A surface that mixes greasy side chains with polar and charged ones poses a double problem: a binder has to bury the former without stranding the latter. The site considered here, on an EthD domain-containing protein from Verrucomicrobiota, was of that kind. Mostly helical, it set Val82, Met85, Pro88, Val91 and Ile98 among Gln86, Thr87, His94 and the acids Glu95 and Glu99. Every structure and binding effect described was predicted in silico, and none was measured.

Target sequence: MIKLVYCVHRKRGMSSDEFSTYWKEKHGPLVETCATALKAQRYVQSHLLESPLNEVARGGRGAAGAFDGITEIWWNSHEELVAAMQTPEGVSAHEKLIEDEARFCDLSRSSIFLTQEHTIFDCEEA

Starting nanobody sequence: DVQLVESGGGLVQPGGSLRLSCAASESIAGIFLLAWYRQGPGEQRELVAVISDDGTPNYADSVKGRFTISRDNAKNMVYLLMSNLRPEDTAVYYCNRPGWRPWGQGTQVTVSS

Predicted structure:
């Protein structure tokens, strides 16, 4: 499987709550309607958790500030993703999502890239 | 940025043919997807055809069997050959890379008796 990772900053002038609500309640359902055309297998939103532990995690490393959230989308293979993007339906789905992202994301400060997972460990279920 | 300029539109009778051209300002050989879109009166812009870098085309159902998309990487051109035109094909036609902005001016195709 391959995974798209989308590290998101919210649109300027949008509050954290406005961003999270739009993303979950408007954008999320739109992605779901596009899933078949994109051949997407799994979609997960990770919303920034407000915690003093964010500074603990970041500060000792000198790391950049947090994104407002992370989207992860999985495909069965790179070939499946390429195939989806070569169809009119897949292209149209992609364009709908980009247009909607412009309503709540600051795309110029966001990062989007493909990854391949390597599981190092999983804890067994209890 | 690659600029894409549409041309070749005009007035044609039902059943007629037109070839639309899209001229790129830079090489298109490295561009994965190129596409033609159209926007009819009072309608949203819709994708008509897409072509990948290996020349594989795909079409919207409404134009399958009537339209042919092609690309000429040596000339930096994308074409849309439209055959058996119908009044519902009347639209402004645009060439672009899927997901990219801005849109060009487009080229008007009018199918009328």
């Amino acid at each position: 499987m391959i995974k798209l990772v989308y590290c998101v900053h919210r649109k300027r002038g949008m509050s954290s709550d406005e961003f999270s609500t739009y993303w979950k309640e408007k954008h999320g359902p739109l992605v779901e309607t596009c899933a078949t055309a994109l051949k997407a297998q799994r979609y997960v939103q990770s919303h920034l958790l407000e915690s003093p532990l964010n500074e603990v995690a970041r500060g000792g490393r000198g790391a950049a500030g947090a994104f407002d959230g992370i989207t992860e989308i999985w495909w069965n293979s790179h070939e499946e993703l390429v195939a989806a993007m070569q169809t009119p339906e897949g292209v149209s789905a992609h364009e709908k999502l980009i247009e909607d992202e412009a309503r709540f994301c600051d795309l110029s400060r966001s990062s989007i890239f493909l990854t391949q997972e390597h599981t190092i460990f999983d804890c067994e279920e209890a | 940025d690659v600029q894409l300029v549409e041309s070749g539109g005009g007035l044609v009778q039902p059943g007629g043919s037109l070839r639309l051209s899209c001229a790129a300002s830079e090489s298109i050989a490295g561009i994965f997807l190129l596409a033609w879109y159209r926007q009819g009166p009072g309608e949203q812009r819709e994708l008509v055809a897409v072509i990948s870098d290996d020349g594989t085309p795909n079409y919207a159902d409404s134009v399958k069997g009537r339209f042919t998309i092609s690309r000429d990487n040596a000339k930096n051109m994308v074409y849309l050959l439209m055959s058996n035109l119908r009044p519902e094909d009347t639209a402004v036609y645009y060439c672009n890379r899927p997901g990219w902005r801005p849109w060009g001016q487009g080229t008007q195709v009018t199918v009328s008796s």

Numbering runs sequentially along each chain and follows no antibody scheme. At the start, the binder's CDR1 residues Phe32 and Leu33 rested on the target's Val82 and Met85, respectively. In CDR2, Ser52 and Asn58 met the target's Gln86, while in CDR3, Pro98 touched its Val91 and the Gly99 backbone hydrogen-bonded to its Glu95. From the framework, Tyr37 also bonded to Glu95, and Leu47 covered the target's Pro88 and Val91. Each step mutated the binder in its best form so far, the template.

The first step, F32L/S52A, underperformed the starting design by a wide margin in silico. The binder's Phe32 had leaned on the target's Val82, and Ser52 on its Gln86, but the variant could not be placed reliably. Removing an aromatic ring and a hydroxyl may have thinned both contacts.

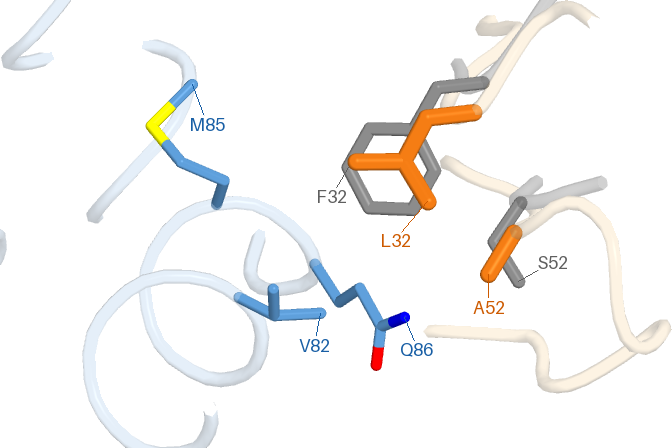
F32L/S52A beside the target's Val82, Met85 and Gln86, with old side chains gray, new ones orange and target residues blue. Only one of the repeated predictions is pictured each time, with dashes for its possible hydrogen bonds; the text counts only contacts that most of the models share.

P98V/G99K also underperformed heavily, with no dependable model of the complex. Although lysine might seem a natural partner for the target's Glu95, the existing bond came from the binder's backbone, which these mutations could have shifted.

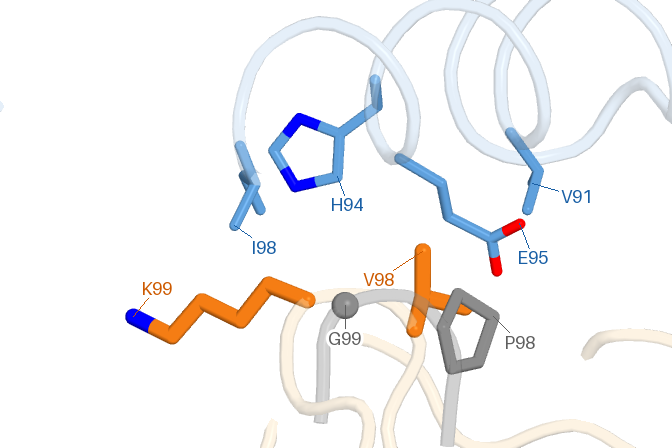
P98V/G99K near the target's Val91, His94, Glu95 and Ile98.

F32W/V50L/G99Y outperformed the template in silico and replaced it. The binder's Trp32 extended from the target's Val82 to Met85 and Gln86, hydrogen-bonding to the latter. Leu50 settled against Gln86, Thr87 and Pro88, which valine had only grazed. Tyr99 kept the backbone bond to Glu95, lay against Met85, Val91 and His94, and bonded to the Met85 backbone. Meanwhile, the binder's Leu33 shifted from Met85 to Gln86, against which Ser52 and Asn58 no longer packed. Greater coverage probably helped, though no single mutation could be credited.

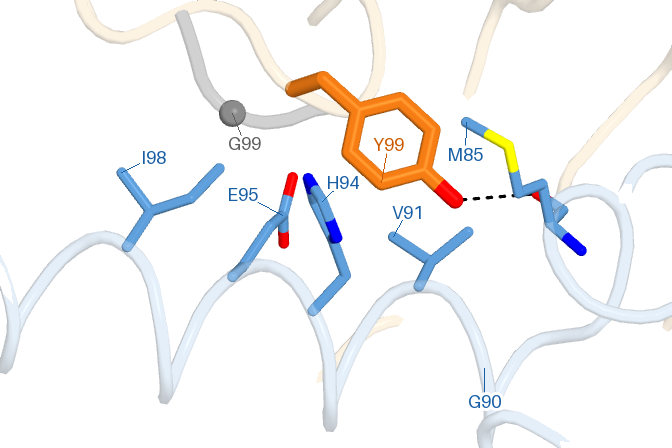
G99Y among the target's Met85, Val91, His94, Glu95 and Ile98.

With L50R/Y99N, the design underperformed severely and lacked a credible binding mode. Arginine put a charge where leucine had covered the target's Pro88, and asparagine could hardly span Met85, Val91 and His94 as tyrosine had.

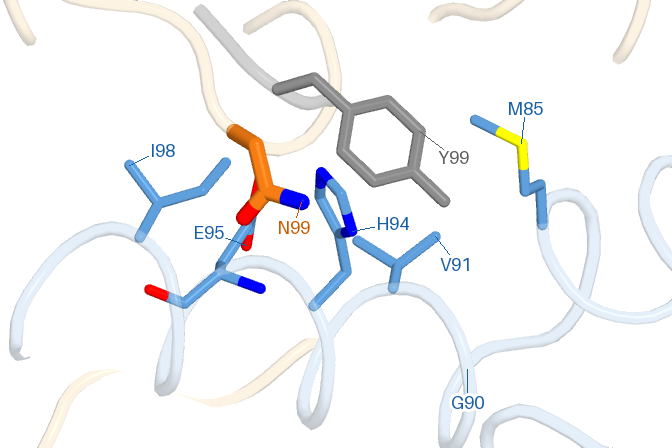
Y99N, overlaid on the template's pose, near the target's Met85, Val91 and His94.

L50F/N58K outperformed the template in silico, and both mutations were carried forward. The binder's Phe50 added the target's Val91 to leucine's contacts, plausibly because a flat ring suits the nonpolar faces of proline and valine. Lys58 did what asparagine had done, bonding to the Gln86 backbone and touching Pro88. Farther away, the binder's Tyr99 and Arg101 both reached the target's Ile98, and Arg101 formed a salt bridge with Glu95.

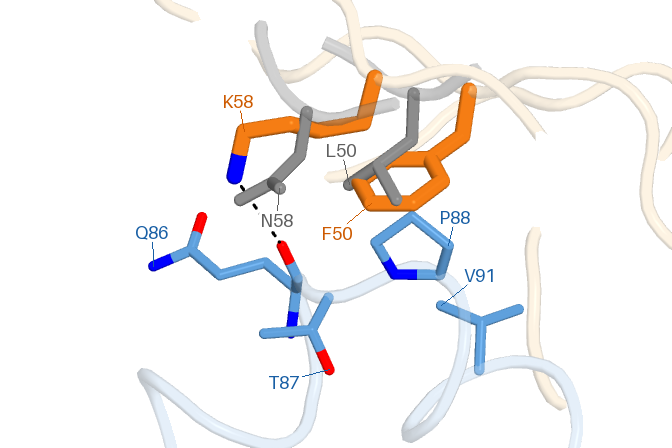
L50F/N58K against the target's Gln86, Thr87, Pro88 and Val91.

The next step, W32P/L33I, underperformed by a long way, leaving the binder's position uncertain. Proline could not match the indole's spread over the target's Val82, Met85 and Gln86, and both new residues may have constrained the CDR1 backbone.

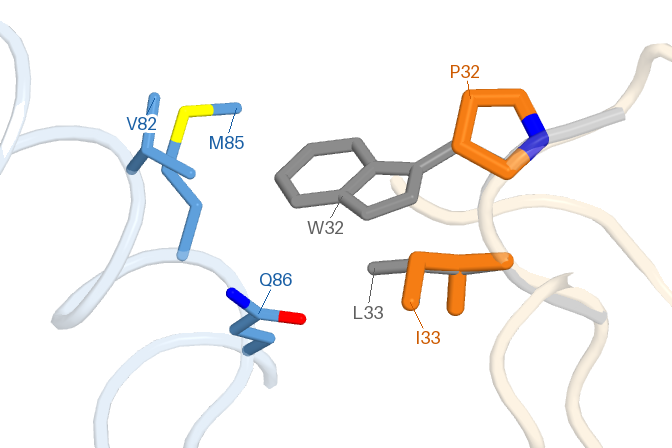
W32P/L33I, overlaid on the template's pose, beside the target's Val82, Met85 and Gln86.

K58E/R101W likewise underperformed greatly and gave no trustworthy complex. In the template, the binder's Arg101 paired with both of the target's acids, Glu95 and Glu99, which neutral tryptophan could not do. Glutamate at binder position 58 also lacked a side-chain donor to offer the Gln86 backbone.

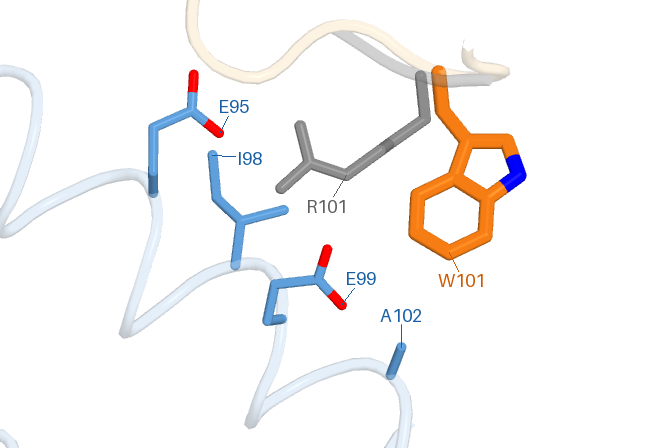
R101W, overlaid on the template's pose, near the target's Glu95, Ile98 and Glu99.

F50Y/K58E underperformed drastically in silico, again without a settled pose. Arg101 was intact this time, so its loss was not needed for such a drop. Suspicion fell on the recurring glutamate, but also on the hydroxyl added to the ring that covered the target's Pro88 and Val91.

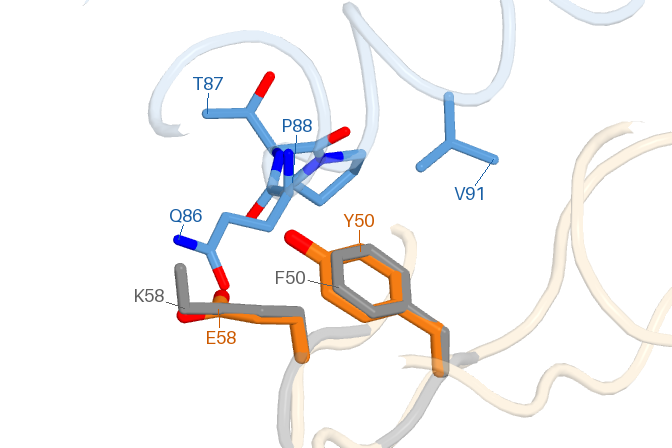
F50Y/K58E, overlaid on the template's pose, by the target's Gln86, Thr87, Pro88 and Val91.

Next came F50H/Y99H, which underperformed the template by far and could not be positioned with confidence. Histidine is aromatic, but smaller and more polar than either residue it replaced, and was perhaps a poorer cover for the target's Met85, Pro88 and Val91.

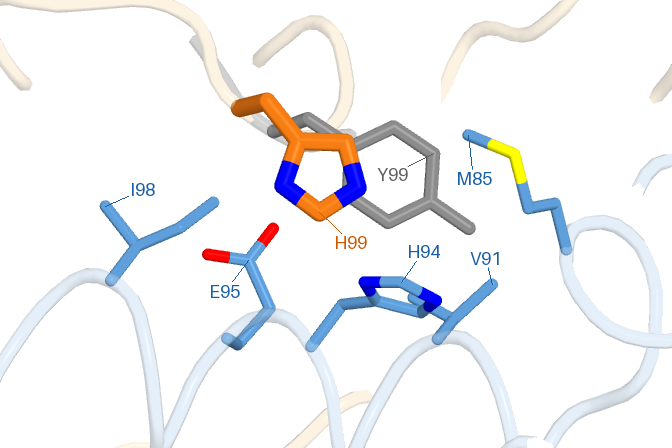
Y99H, overlaid on the template's pose, near the target's Met85, Val91 and His94.

F50L/Y99H underperformed sharply too, although here the contacts could be read. The binder's Leu50 missed the target's Pro88. His99 gained a hydrogen bond to His94 and kept the backbone bond to Glu95, but lost Met85. The binder's Arg101 also let go of Glu95 and Ile98. One new bond apparently did not repay these losses.

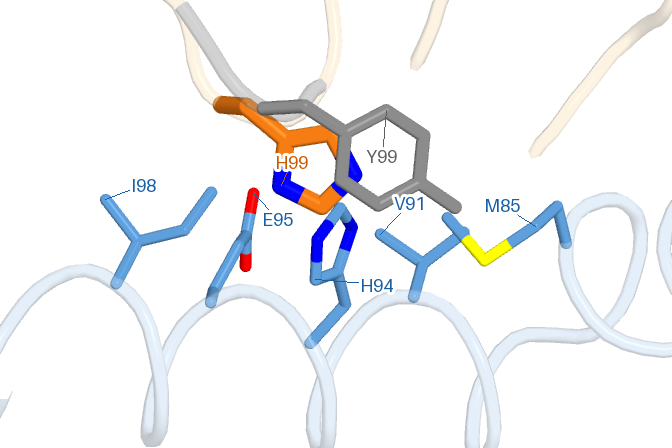
His99 of the Y99H mutation amid the target's Met85, Val91, His94, Glu95 and Ile98.

For Y59F/Y99R/R101S, the result was another large underperformance, with no reliable pose. The binder's Tyr59 had only brushed the target's Pro88, so the CDR3 mutations were the likelier cause. They removed the arginine serving Glu95 and Glu99 and placed another where tyrosine had met largely nonpolar surface.

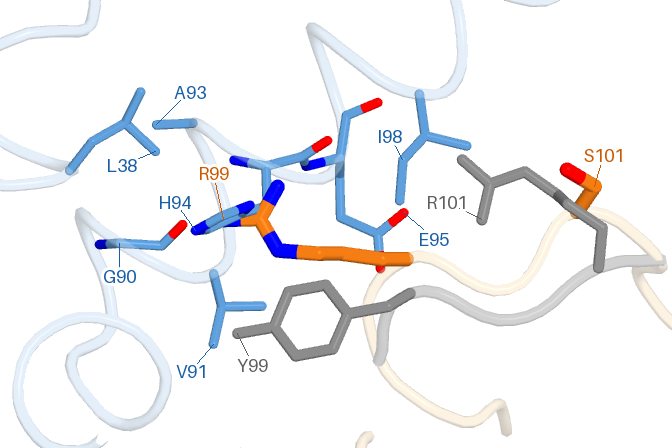
Y99R/R101S, overlaid on the template's pose, near the target's Val91, His94, Glu95 and Ile98.

P98V/Y99G outperformed the template in silico and took its place. The binder's Val98 touched the target's Val91, as proline had. Gly99 gave up all of tyrosine's side-chain contacts, keeping only the backbone bond to Glu95, while the binder's Leu33 regained Met85. The contacts alone did not explain the gain; exchanging rigid proline and restoring glycine may have relaxed the loop. Since valine was compatible with improvement here, lysine became the likelier liability in P98V/G99K.

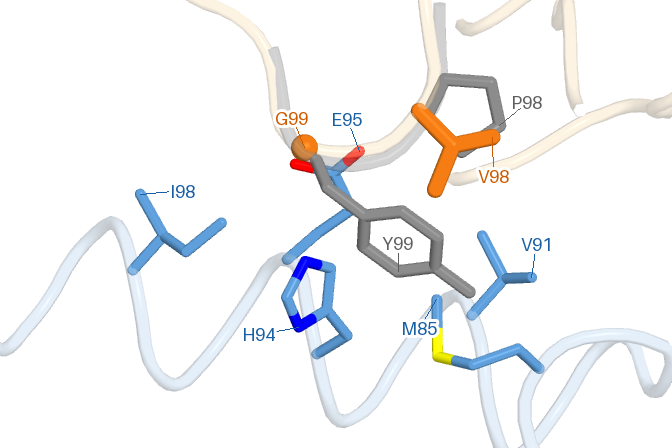
P98V/Y99G beside the target's Met85, Val91, His94 and Glu95.

F50Q/S52N/K58S underperformed the new template, plainly but not drastically. The binder's Gln50 bonded to the target's Met85 backbone and still touched Val91, but surrendered Gln86, Thr87 and Pro88. Asn52 scarcely reached Gln86, and Ser58 reproduced lysine's contacts. The lost ring was therefore the most evident cost.

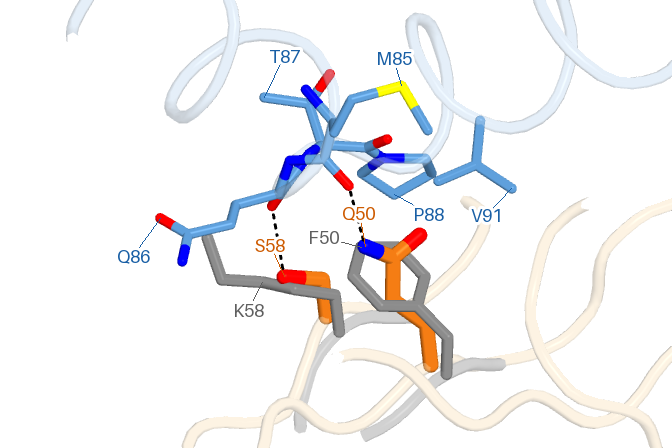
F50Q/K58S by the target's Met85, Gln86, Thr87, Pro88 and Val91.

F50Y/K58R underperformed substantially in silico. The binder's Tyr50 retained all of phenylalanine's packing and added hydrogen bonds to the backbone of the target's Met85, Gln86 and Thr87, while Arg58 matched lysine's contacts. Nothing in those contacts accounted for the drop. One possibility was that stripping water from the hydroxyl cost more than its bonds returned.

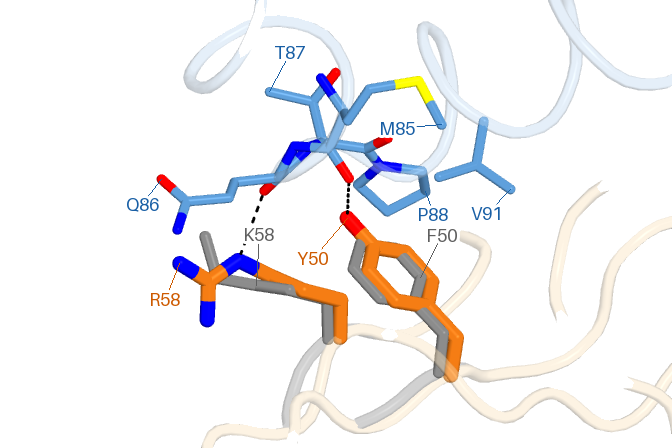
F50Y/K58R against the target's Met85, Gln86, Thr87, Pro88 and Val91.

The combination L33I/K58P/G99T underperformed steeply and yielded no convincing complex. Proline had no donor for the target's Gln86 backbone. Isoleucine and threonine branch close to the main chain, and may have disturbed the binder's hold on Met85 and Glu95, respectively.

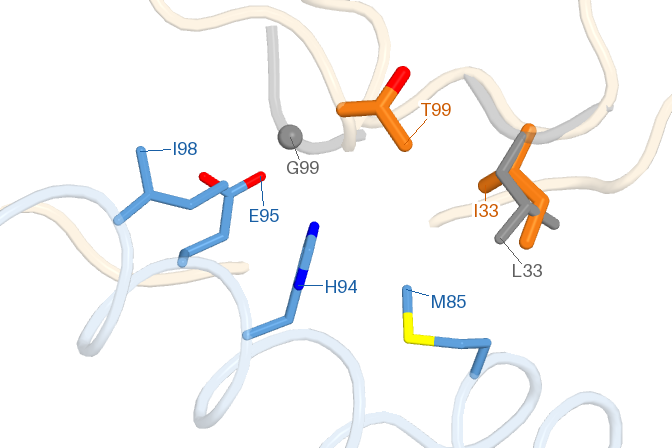
L33I/G99T, overlaid on the template's pose, near the target's Met85, His94 and Glu95.

With W32V/F50W, the variant underperformed by a large margin and its placement was doubtful. Moving the indole was no even trade: valine was probably too short to span the target's Val82, Met85 and Gln86, and tryptophan may have been too wide for phenylalanine's place over Pro88 and Val91.

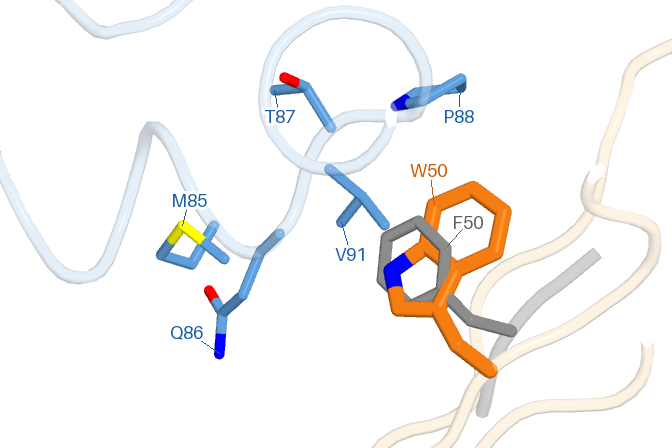
F50W near the target's Gln86, Thr87, Pro88 and Val91.

V98K/G99M/R101K strongly underperformed, and no pose could be trusted. It set a charge against the target's Val91 and a long side chain in glycine's place. Lysine at binder position 101 preserved the charge, but lacked the broad guanidinium group that had engaged both Glu95 and Glu99.

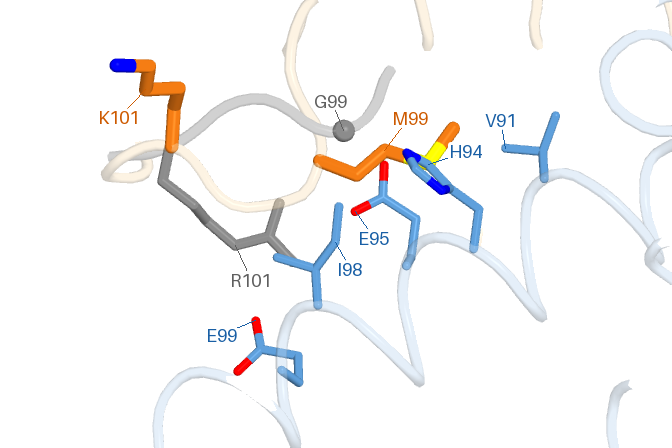
G99M/R101K, overlaid on the template's pose, near the target's Glu95, Ile98 and Glu99.

W32G/V98P/G99T also fell far short, underperforming in silico without a well-defined complex. Glycine removed the whole side chain that had covered the target's Val82, Met85 and Gln86. The CDR3 mutations restored proline and added threonine, possibly stiffening the segment that bonded to Glu95.

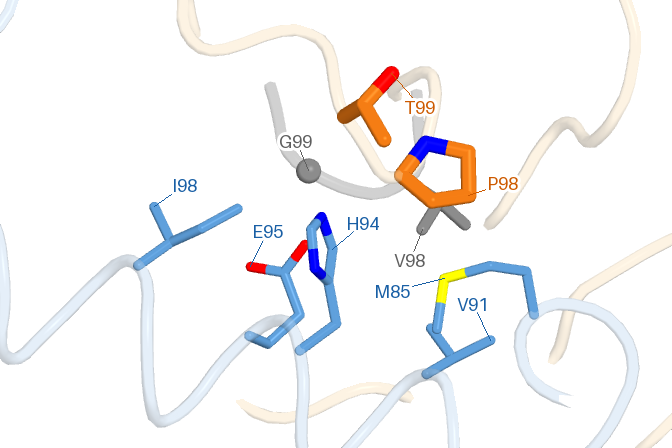
V98P/G99T by the target's Val91, His94, Glu95 and Ile98.

W32Q/F50L/G99H underperformed heavily, and its binding mode stayed unresolved. It gave up the binder's aromatic cover of both the target's Val82 and Met85 and its Pro88 and Val91. Leu50 had served in an earlier template, so it was unlikely to explain the lost pose alone.

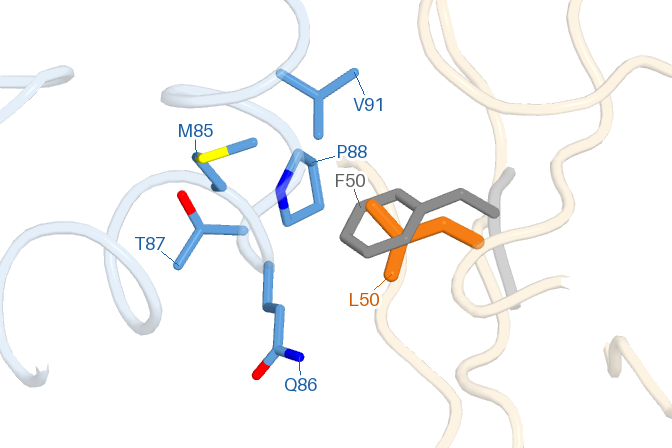
F50L beside the target's Gln86, Thr87, Pro88 and Val91.

The best design overall was thus the template made by P98V/Y99G. It differed from the start by F32W/V50F/N58K/P98V, outperformed it by a wide margin in silico, and had a confidently predicted interface.

Final nanobody sequence: DVQLVESGGGLVQPGGSLRLSCAASESIAGIWLLAWYRQGPGEQRELVAFISDDGTPKYADSVKGRFTISRDNAKNMVYLLMSNLRPEDTAVYYCNRVGWRPWGQGTQVTVSS

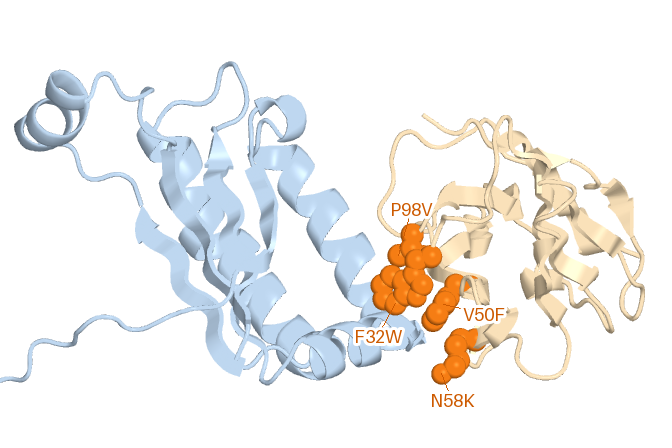
The final complex, with the target pale blue, the binder pale orange and side chains that differ from the start as orange spheres.

Because mutations always came in groups, the lessons for individual positions remained inferences. The predictions favored two aromatic anchors on the binder: tryptophan at 32 over the target's Val82, Met85 and Gln86, and phenylalanine at 50 over its Gln86 to Pro88 stretch and Val91. Aliphatic binder residues completed the cover, with Leu33 on Met85, Leu47 on Pro88 and Val91, and Val98 on Val91.

On the polar side, the predictions favored a hydrogen-bond donor such as lysine at binder position 58 for the target's Gln86 backbone, and arginine at 101 for its Glu95 and Glu99. The binder's Tyr37 and the backbone of residue 99 also held Glu95. Glycine at 99 did best when paired with Val98, and tyrosine was the only other residue there to feature in an improvement.

The modelled results argued against shrinking binder residue 32, putting polar or oversized side chains at 50, using glutamate or proline at 58, or replacing Arg101. Added hydrogen bonds did not by themselves ensure better predicted binding, whereas close nonpolar cover with well-placed partners for the target's acids marked the designs that did best.